Substitutions in a minibinder against a viral capsid protein

The target is a viral capsid protein, with this sequence: MIGMPRGLKETSGIVAISARAEESAPNTFTQESIDLNLDPLNNEVFVVVAVDLNPSFPDAEPSTDTASQACLSVTSRTTMGFIEDNNVLASASTAIRAKGYSDSGVGFTQQSLETPPSNLEYIGIIATNDMFLSIEGLNNVAVKAVGCRVWGYRAKADAAIYAALVQSEVLSA

The minibinder starts from this sequence: SLIERVLEFFDQNLGSRAEELKRLFLREAEEYERRGFRFLPIKEMSLVDRFRFIVIFIPHLRHNGYRNAYELMKAFMKSLQ

Computed backbone of the complex, before any changes:
């Protein structure tokens, strides 16, 4: 069970941040940054309390599996992230499984929890001033996109905690 | 100075956008200096101030579409050794 780290002092109420990412070409990992405008002189961090990810539907291709995959991460990635990856805050996918069928197949969705489990009060903490929203399709003809909304608040960290958070983010990148 | 090294790095890596980004960085750096932050050589900075500098600098590396800002940051920090 993990609560809020000691040494954080909330400085804002809950705010919502919206963002969109679109593939640069079909089936091509594409990442966009979301600026948080944190103040490093005040050891300011962003505490993420909820995330909503909405990838666009994959193409419906007979006899071909297609998908639309998205993630939100604390640090920049070069490949699609999933919930088991250490820097991933949220993930979502939608897929159509049609391989082995002569018709349109069956659709599936999967996503991470939008909010932390009830015994935790946050999803993650960001110190280096940004988050990264990624989209990557599979076997599509058209480019895919993802919409994202993040709820969180700003907080001031003790110097030791701030340094540890920034170091962890830089080393994991 | 550290600021001079940042400006040189922009000239080497940002192409035609370098002059705009240098002006933006200098304006922001002046504001940080007014608030008491000193852009000392990295070896002379406290641990916390080194990480503050990293947080200040990273957004300027990804401004206007840089994809691997963290790799550029690592390259910059290596160039200071």
């Amino acid at each position: 069970m993990i609560g809020m780290p000691r040494g954080l002092k909330e400085t804002s109420g809950i705010v919502a941040i919206s963002a969109r990412a679109e593939e640069s070409a079909p089936n091509t990992f594409t990442q966009e940054s979301i600026d948080l405008n944190l103040d490093p002189l005040n050891n300011e961090v962003f505490v993420v309390v909820a995330v909503d990810l909405n990838p666009s539907f994959p193409d419906a291709e007979p006899s071909t599996d297609t998908a639309s995959q998205a993630c939100l991460s604390v640090t920049s990635r070069t490949t699609m992230g999933f919930i088991e990856d250490n820097n991933v805050l949220a993930s979502a996918s939608t897929a159509i499984r049609a391989k082995g069928y002569s018709d349109s197949g069956v659709g599936f969705t999967q996503q991470s929890l939008e909010t932390p489990p009830s015994n935790l009060e946050y999803i993650g903490i960001i110190a280096t001033n940004d988050m990264f929203l990624s989209i990557e399709g599979l076997n599509n003809v058209a480019v895919k996109a993802v919409g994202c909304r993040v709820w969180g608040y700003r907080a001031k960290a003790d110097a030791a905690i701030y340094a540890a958070l920034v170091q962890s983010e830089v080393l994991s990148a | 100075s550290l600021i001079e090294r940042v400006l040189e790095f922009f000239d080497q890596n940002l192409g035609s956008r370098a002059e705009e980004l240098k002006r933006l960085f200098l304006r922001e750096a002046e504001e940080y200096e007014r608030r008491g932050f000193r852009f000392l050589p990295i070896k002379e900075m406290s641990l916390v101030d080194r990480f503050r500098f990293i947080v200040i600098f990273i957004p300027h590396l990804r401004h206007n579409g840089y994809r691997n800002a963290y790799e550029l940051m690592k390259a910059f920090m290596k160039s200071l050794q």

All structures and effects described here come from computation, and none has been measured in an experiment.

The first mutant carries H63R in the binder's third helix, and it is predicted to bind worse than the starting design. His63 has no steady contact with the target, and the arginine version cannot be placed reliably, so the contacts don't explain the loss. The start remains the incumbent, meaning the best design so far and the one on which each new mutant is built.

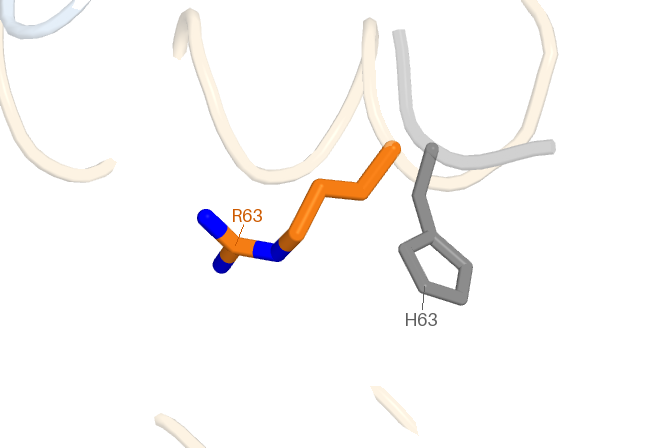
H63R is shown with the old side chain in gray and the new one in orange; target residues are blue in close-ups, but none is near enough to appear here. Only one of the repeated predictions is pictured each time, with dashes for its possible hydrogen bonds; the text follows the consensus of the predictions, so the two can differ.

Y70F, in the fourth helix, gives a large predicted loss. The binder's Tyr70 rests against target Thr75, Ser76 and Ala173 and hydrogen bonds to Thr128. Phenylalanine keeps the ring without the hydroxyl, and no dependable complex emerges. One possibility is that a large ring suits this partly polar spot only when it brings a hydrogen-bonding group along. Tyr70 stays.

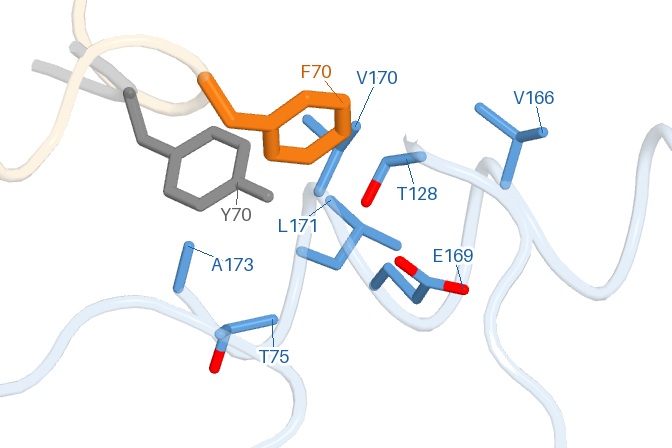
Y70F, overlaid on the incumbent's pose, with nearby target residues including Thr75, Thr128, Val170 and Ala173.

V48I and R52W together are predicted to impair binding severely. Both sit in the third helix, where Val48 touches target Ala159, while Arg52 lies along target Pro40 and Leu41 and hydrogen bonds to Asn43 and the Pro40 backbone. The mutant has no convincing bound arrangement and is dropped. A rigid indole probably cannot reproduce arginine's polar contacts, though this pair doesn't separate the two substitutions.

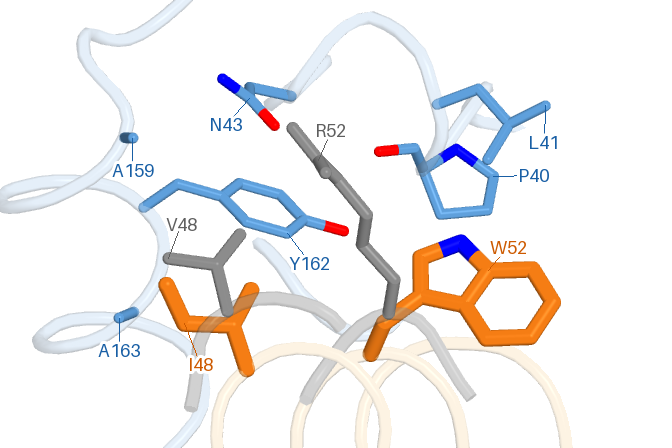
R52W and V48I, overlaid on the incumbent's pose, near target Pro40, Leu41, Asn43 and Ala159.

Combining R35Q with Y70T brings a large predicted loss. In the incumbent, Arg35 of the second helix forms a salt bridge with target Asp39 and leans on Leu41. Glutamine removes that charge, and threonine has much less reach than Tyr70 toward the target loops holding Thr75 and Thr128. Either could matter, but the modelled complex is too uncertain to divide the blame. Neither is kept.

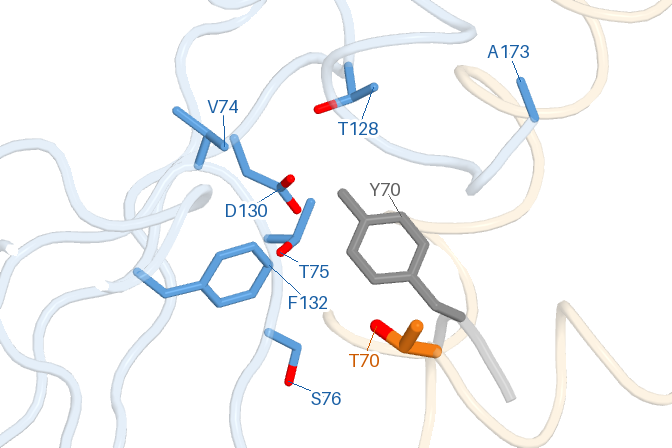
Y70T among target residues including Thr75, Ser76, Thr128 and Phe132.

The mutant with I58L in the third helix and M77I in the fourth is predicted to bind far worse. Neither original residue touches the target consistently, and the mutant finds no reliable position, so the contacts offer no explanation. Changing side-chain branching might disturb the binder's own packing, but that is a guess. The incumbent stands.

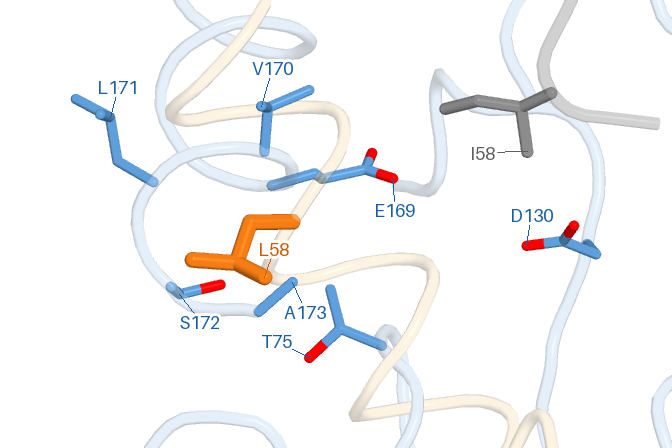
I58L, overlaid on the incumbent's pose, with target residues including Thr75, Asp130 and Val170.

Y70I leaves predicted binding about the same. Isoleucine gives up the tyrosine's contacts with target Thr75, Ser76 and Thr128, keeps Ala173 and picks up Val170. Elsewhere, binder Arg52 adds a hydrogen bond to the backbone of target Leu41. The Tyr70 hydroxyl therefore seems dispensable in this case, perhaps because the new contacts compensate. The tie leaves tyrosine in place.

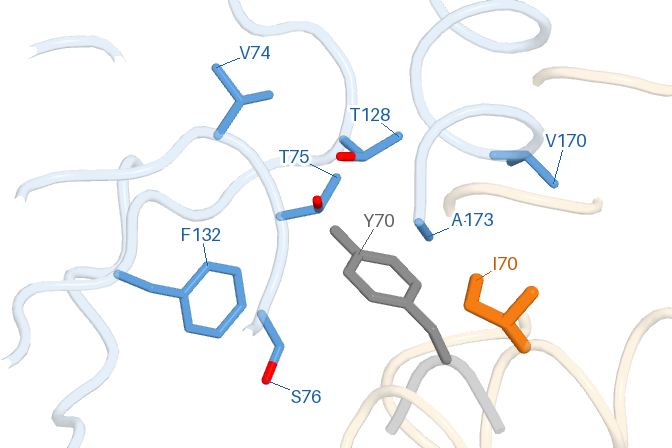
Y70I with target residues including Thr75, Thr128, Val170 and Ala173.

With K74N, in the fourth helix, there is no real predicted change. Lys74 only grazes target Val170 and Ala173, and asparagine just brushes Val170, while binder Met73 settles against that same valine. This looks like a rim position where little is at stake. The substitution is not carried forward.

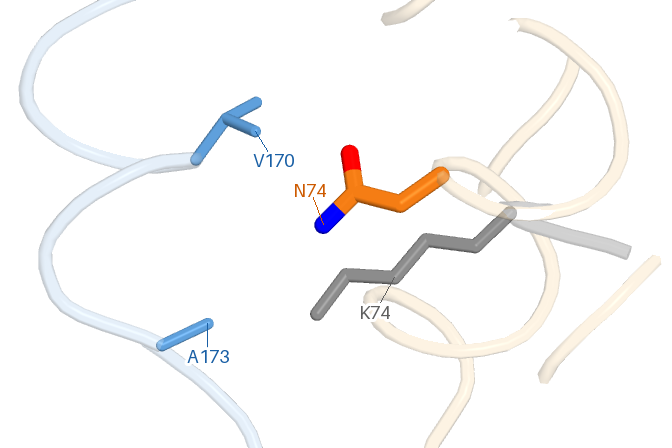
K74N beside target Val170 and Ala173.

R52M on its own produces a large predicted loss. Methionine is long and flexible like arginine, but its side chain cannot donate the hydrogen bonds that Arg52 makes to target Asn43 and the Pro40 backbone. The mutant has no trustworthy placement, so its new contacts are unknown. The result suggests that a hydrophobic chain alone is not enough against this loop, and the incumbent keeps its arginine.

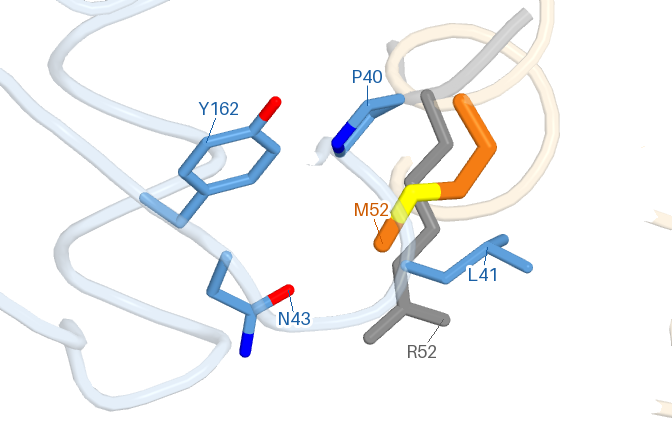
R52M, overlaid on the incumbent's pose, with target Pro40, Leu41, Asn43 and Tyr162.

F51S, in the third helix, is predicted to improve binding. Phe51 lies against a target helix at Ala163, Val166 and Gln167. Serine keeps the first two and meets Tyr162 in place of Gln167. Binder Ile54 also comes into contact with target Val166, and binder Lys74 with target Val170. Removing an aromatic ring often costs buried surface, but here a small residue may let the neighbouring side chains sit closer to the target. This mutant becomes the incumbent.

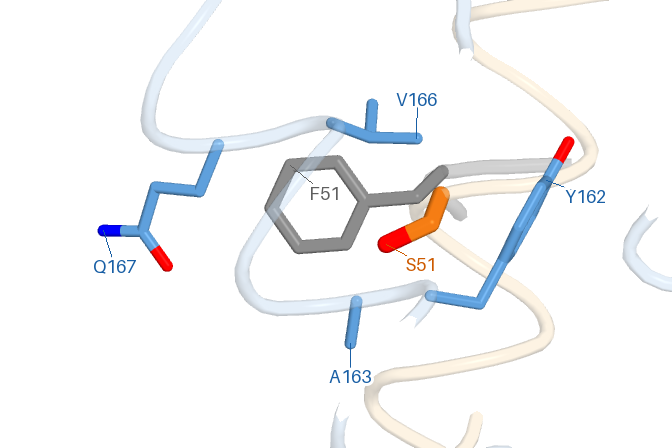
F51S facing target Tyr162, Ala163, Val166 and Gln167.

Adding P59R on top of Ser51 yields a predicted gain. Pro59, in the third helix, hardly reaches target Asn129. Arginine lies against it and hydrogen bonds to target Asn37 and the Leu38 backbone. Nearby, binder Arg62 gains a hydrogen bond to the target's Thr128 backbone and packing against Asp130, and binder His63 bonds to target Asp35. A long hydrogen-bond donor seems to suit these polar loops, and removing proline may also relax the helix. The incumbent now carries F51S and P59R.

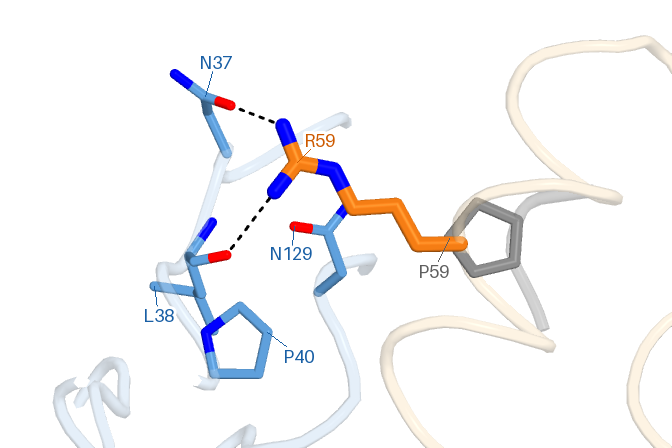
P59R with target Asn37, Leu38, Pro40 and Asn129.

The R52T mutant is predicted to bind far worse than this new incumbent. Threonine still touches target Pro40 and Leu41 and bonds to the Pro40 backbone, but the hydrogen bond to Asn43 disappears. Binder Tyr70 also loses its packing against target Thr128. A short, branched side chain probably cannot cover the target's Pro40 loop as arginine does, so Arg52 is retained.

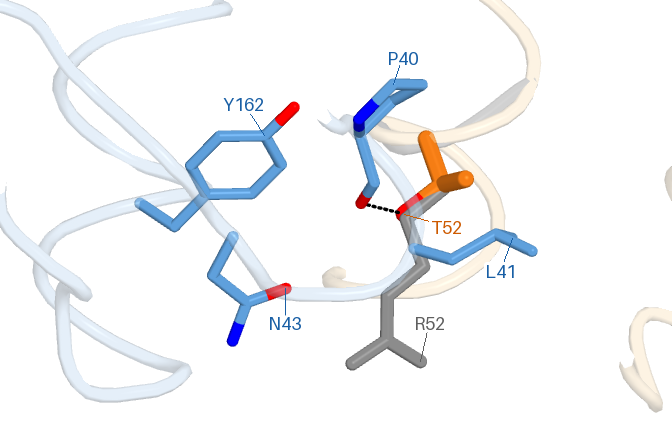
R52T with target Pro40, Leu41, Asn43 and Tyr162.

S51R is predicted to impair binding sharply. Arginine leaves target Tyr162, lies on Ala163, Val166 and Gln167 as phenylalanine did, and adds hydrogen bonds to Gln167 and the Ala163 backbone. Farther away, however, binder Arg62 stops packing against target Asp130, and binder Tyr70 against target Thr128. A bulky residue here may shift the binder enough to cost more than its local bonds repay. Serine stays.

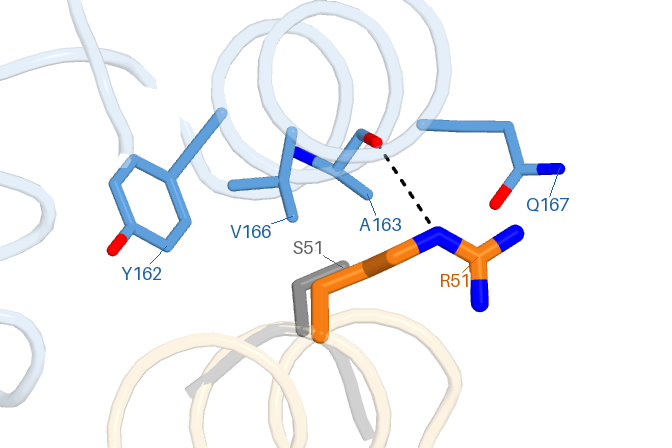
S51R facing target Tyr162, Ala163, Val166 and Gln167.

For R52N, the outcome is a large predicted loss. Asparagine preserves the hydrogen bonds to target Asn43 and the Pro40 backbone, along with the Leu41 contact, but no longer rests on Pro40. Binder Lys74 loses both its packing and its backbone hydrogen bond at target Val170, and a new salt bridge from binder Arg67 to target Glu32 does not rescue the mutant. Taken with methionine and threonine, this suggests that position 52 needs length and hydrogen bonding together. The incumbent is unchanged.

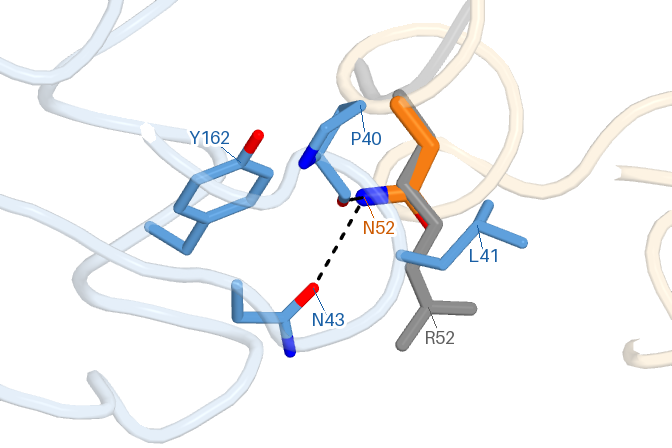
R52N near target Pro40, Leu41, Asn43 and Tyr162.

With R35M, the design is predicted to bind worse. Methionine maintains the contact with target Leu41 but cannot form Arg35's salt bridge to target Asp39. Since no other contact changes, the missing charge pair is the likeliest cause. Arg35 remains.

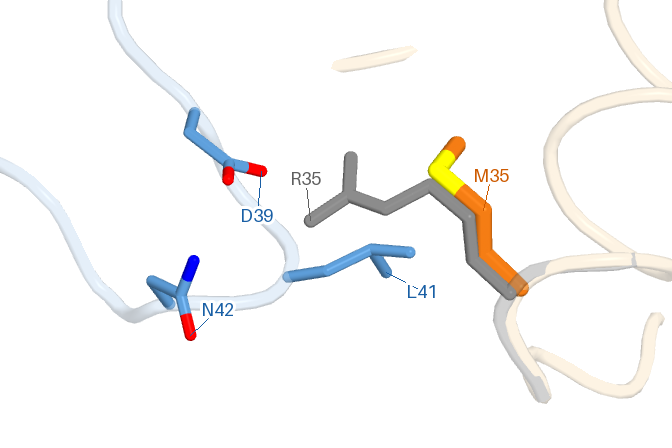
R35M beside target Asp39, Leu41 and Asn42.

R62N in the third helix and M73I in the fourth together give a predicted gain. Arg62 has a salt bridge with target Asp130, a hydrogen bond to the Thr128 backbone and packing against Asp130 and Phe132, of which asparagine keeps only the Phe132 contact. Ile73 scarcely reaches target Val170, where Met73 rested. Meanwhile, binder His63 moves its hydrogen bond from target Asp35 to Asp130 and now lies against Asp35. A shorter neighbour may give the histidine a better position, but the contacts don't fully explain the gain, and neither substitution can be credited alone. Both join F51S and P59R in the incumbent.

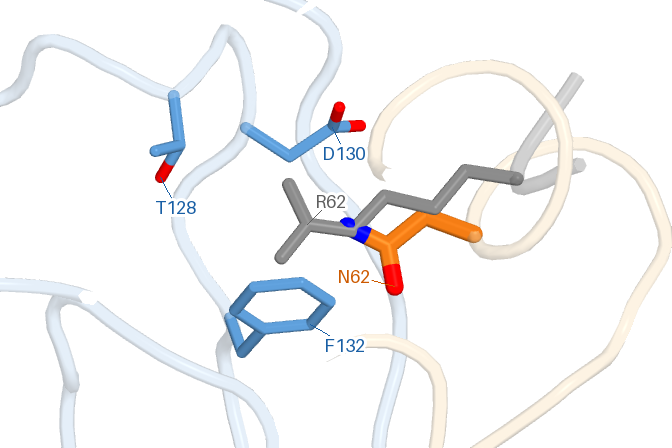
R62N with target Thr128, Asp130 and Phe132.

Pairing I54M with K74M makes essentially no difference to predicted binding. In the third helix, residue 54 trades target Val166 for Val170. Met74 keeps the lysine's contact with target Val170 and adds Leu171, and binder Tyr70 gains target Phe132. Extra hydrophobic contact around this end of the target helix apparently buys little, and the pair is left out.

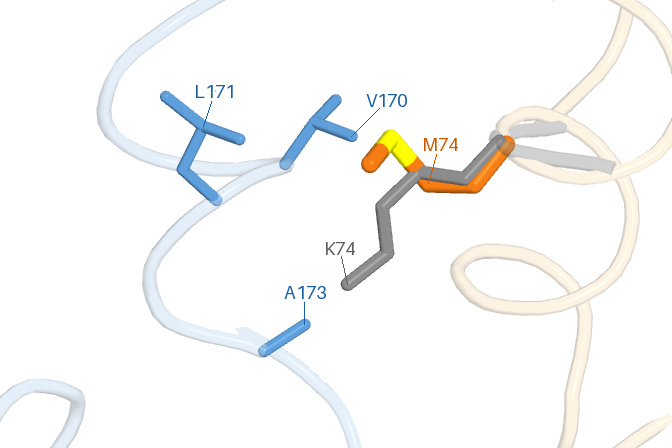
K74M near target Val170, Leu171 and Ala173.

S51R, this time in the incumbent with Asn62 and Ile73, is predicted to impair binding. Arginine again exchanges the serine's contact with target Tyr162 for Gln167 and hydrogen bonds to Gln167 and the Ala163 backbone. No contacts are lost elsewhere, so they don't readily account for this plain loss. Still, serine has now outranked phenylalanine and, in two backgrounds, arginine, which points to a preference for small size. Ser51 is kept.

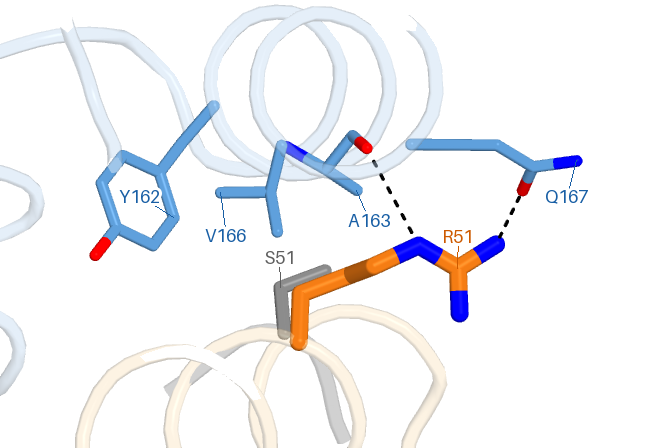
S51R with target Tyr162, Ala163, Val166 and Gln167.

The mutant with I58L and K74R is predicted to bind about as well as the incumbent. Leu58 touches target Thr128 just as Ile58 now does. Arg74 stays on target Val170 and adds hydrogen bonds to the backbones of Val170 and Ala173, while binder Tyr70 picks up target Phe132. Bonds at an exposed rim compete with water, which may be why they add so little. I58L is tolerated here, so its earlier showing may reflect M77I or the different background. Neither substitution is adopted.

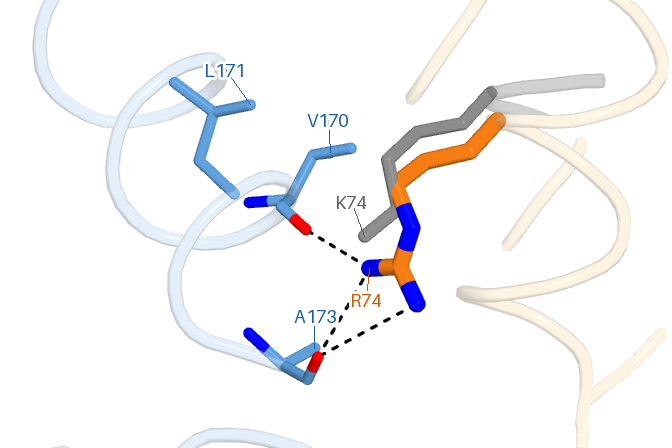
K74R beside target Val170, Leu171 and Ala173.

The best design overall carries F51S, P59R, R62N and M73I, and it is predicted to bind far better than the start. Its sequence is: SLIERVLEFFDQNLGSRAEELKRLFLREAEEYERRGFRFLPIKEMSLVDRSRFIVIFIRHLNHNGYRNAYELIKAFMKSLQ

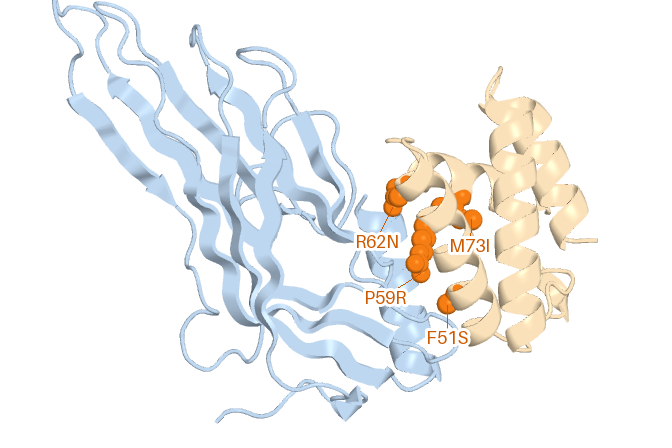
The whole final complex, with the target in pale blue, the binder in pale orange and the side chains that differ from the start as orange spheres.

Against this target, the predictions favor a firm hold on the loop from Asp39 to Asn43. Binder Tyr32, Phe37 and Val55 supply hydrophobic surface around target Pro40 and Leu41, and binder Arg35 supplies a positive charge for target Asp39. Position 52 appears to need arginine's combination of reach and hydrogen-bond donors, since methionine, threonine and asparagine each bring a large predicted loss.

Along the target helix from Ala159 to Val170, they favor a small residue at binder position 51, surrounded by the aliphatic Leu47, Val48, Ile54 and Val55. The polar patch around target Asn37, Asn129 and Asp130 is best served by binder Arg59 and His63, with Asn62 supported only in combination with Ile73. At binder position 70, tyrosine bonded to target Thr128 and isoleucine against target Val170 do about equally well, while position 74 seems to accept varied side chains.

The predictions argue against bulk at 51, replacing the arginine at 52, removing the charge at 35 and putting phenylalanine at 70. Arginine at 63 is also disfavored, at least in the starting design. Added local contacts are no assurance of a predicted gain, so each substitution is best judged by how the whole interface responds.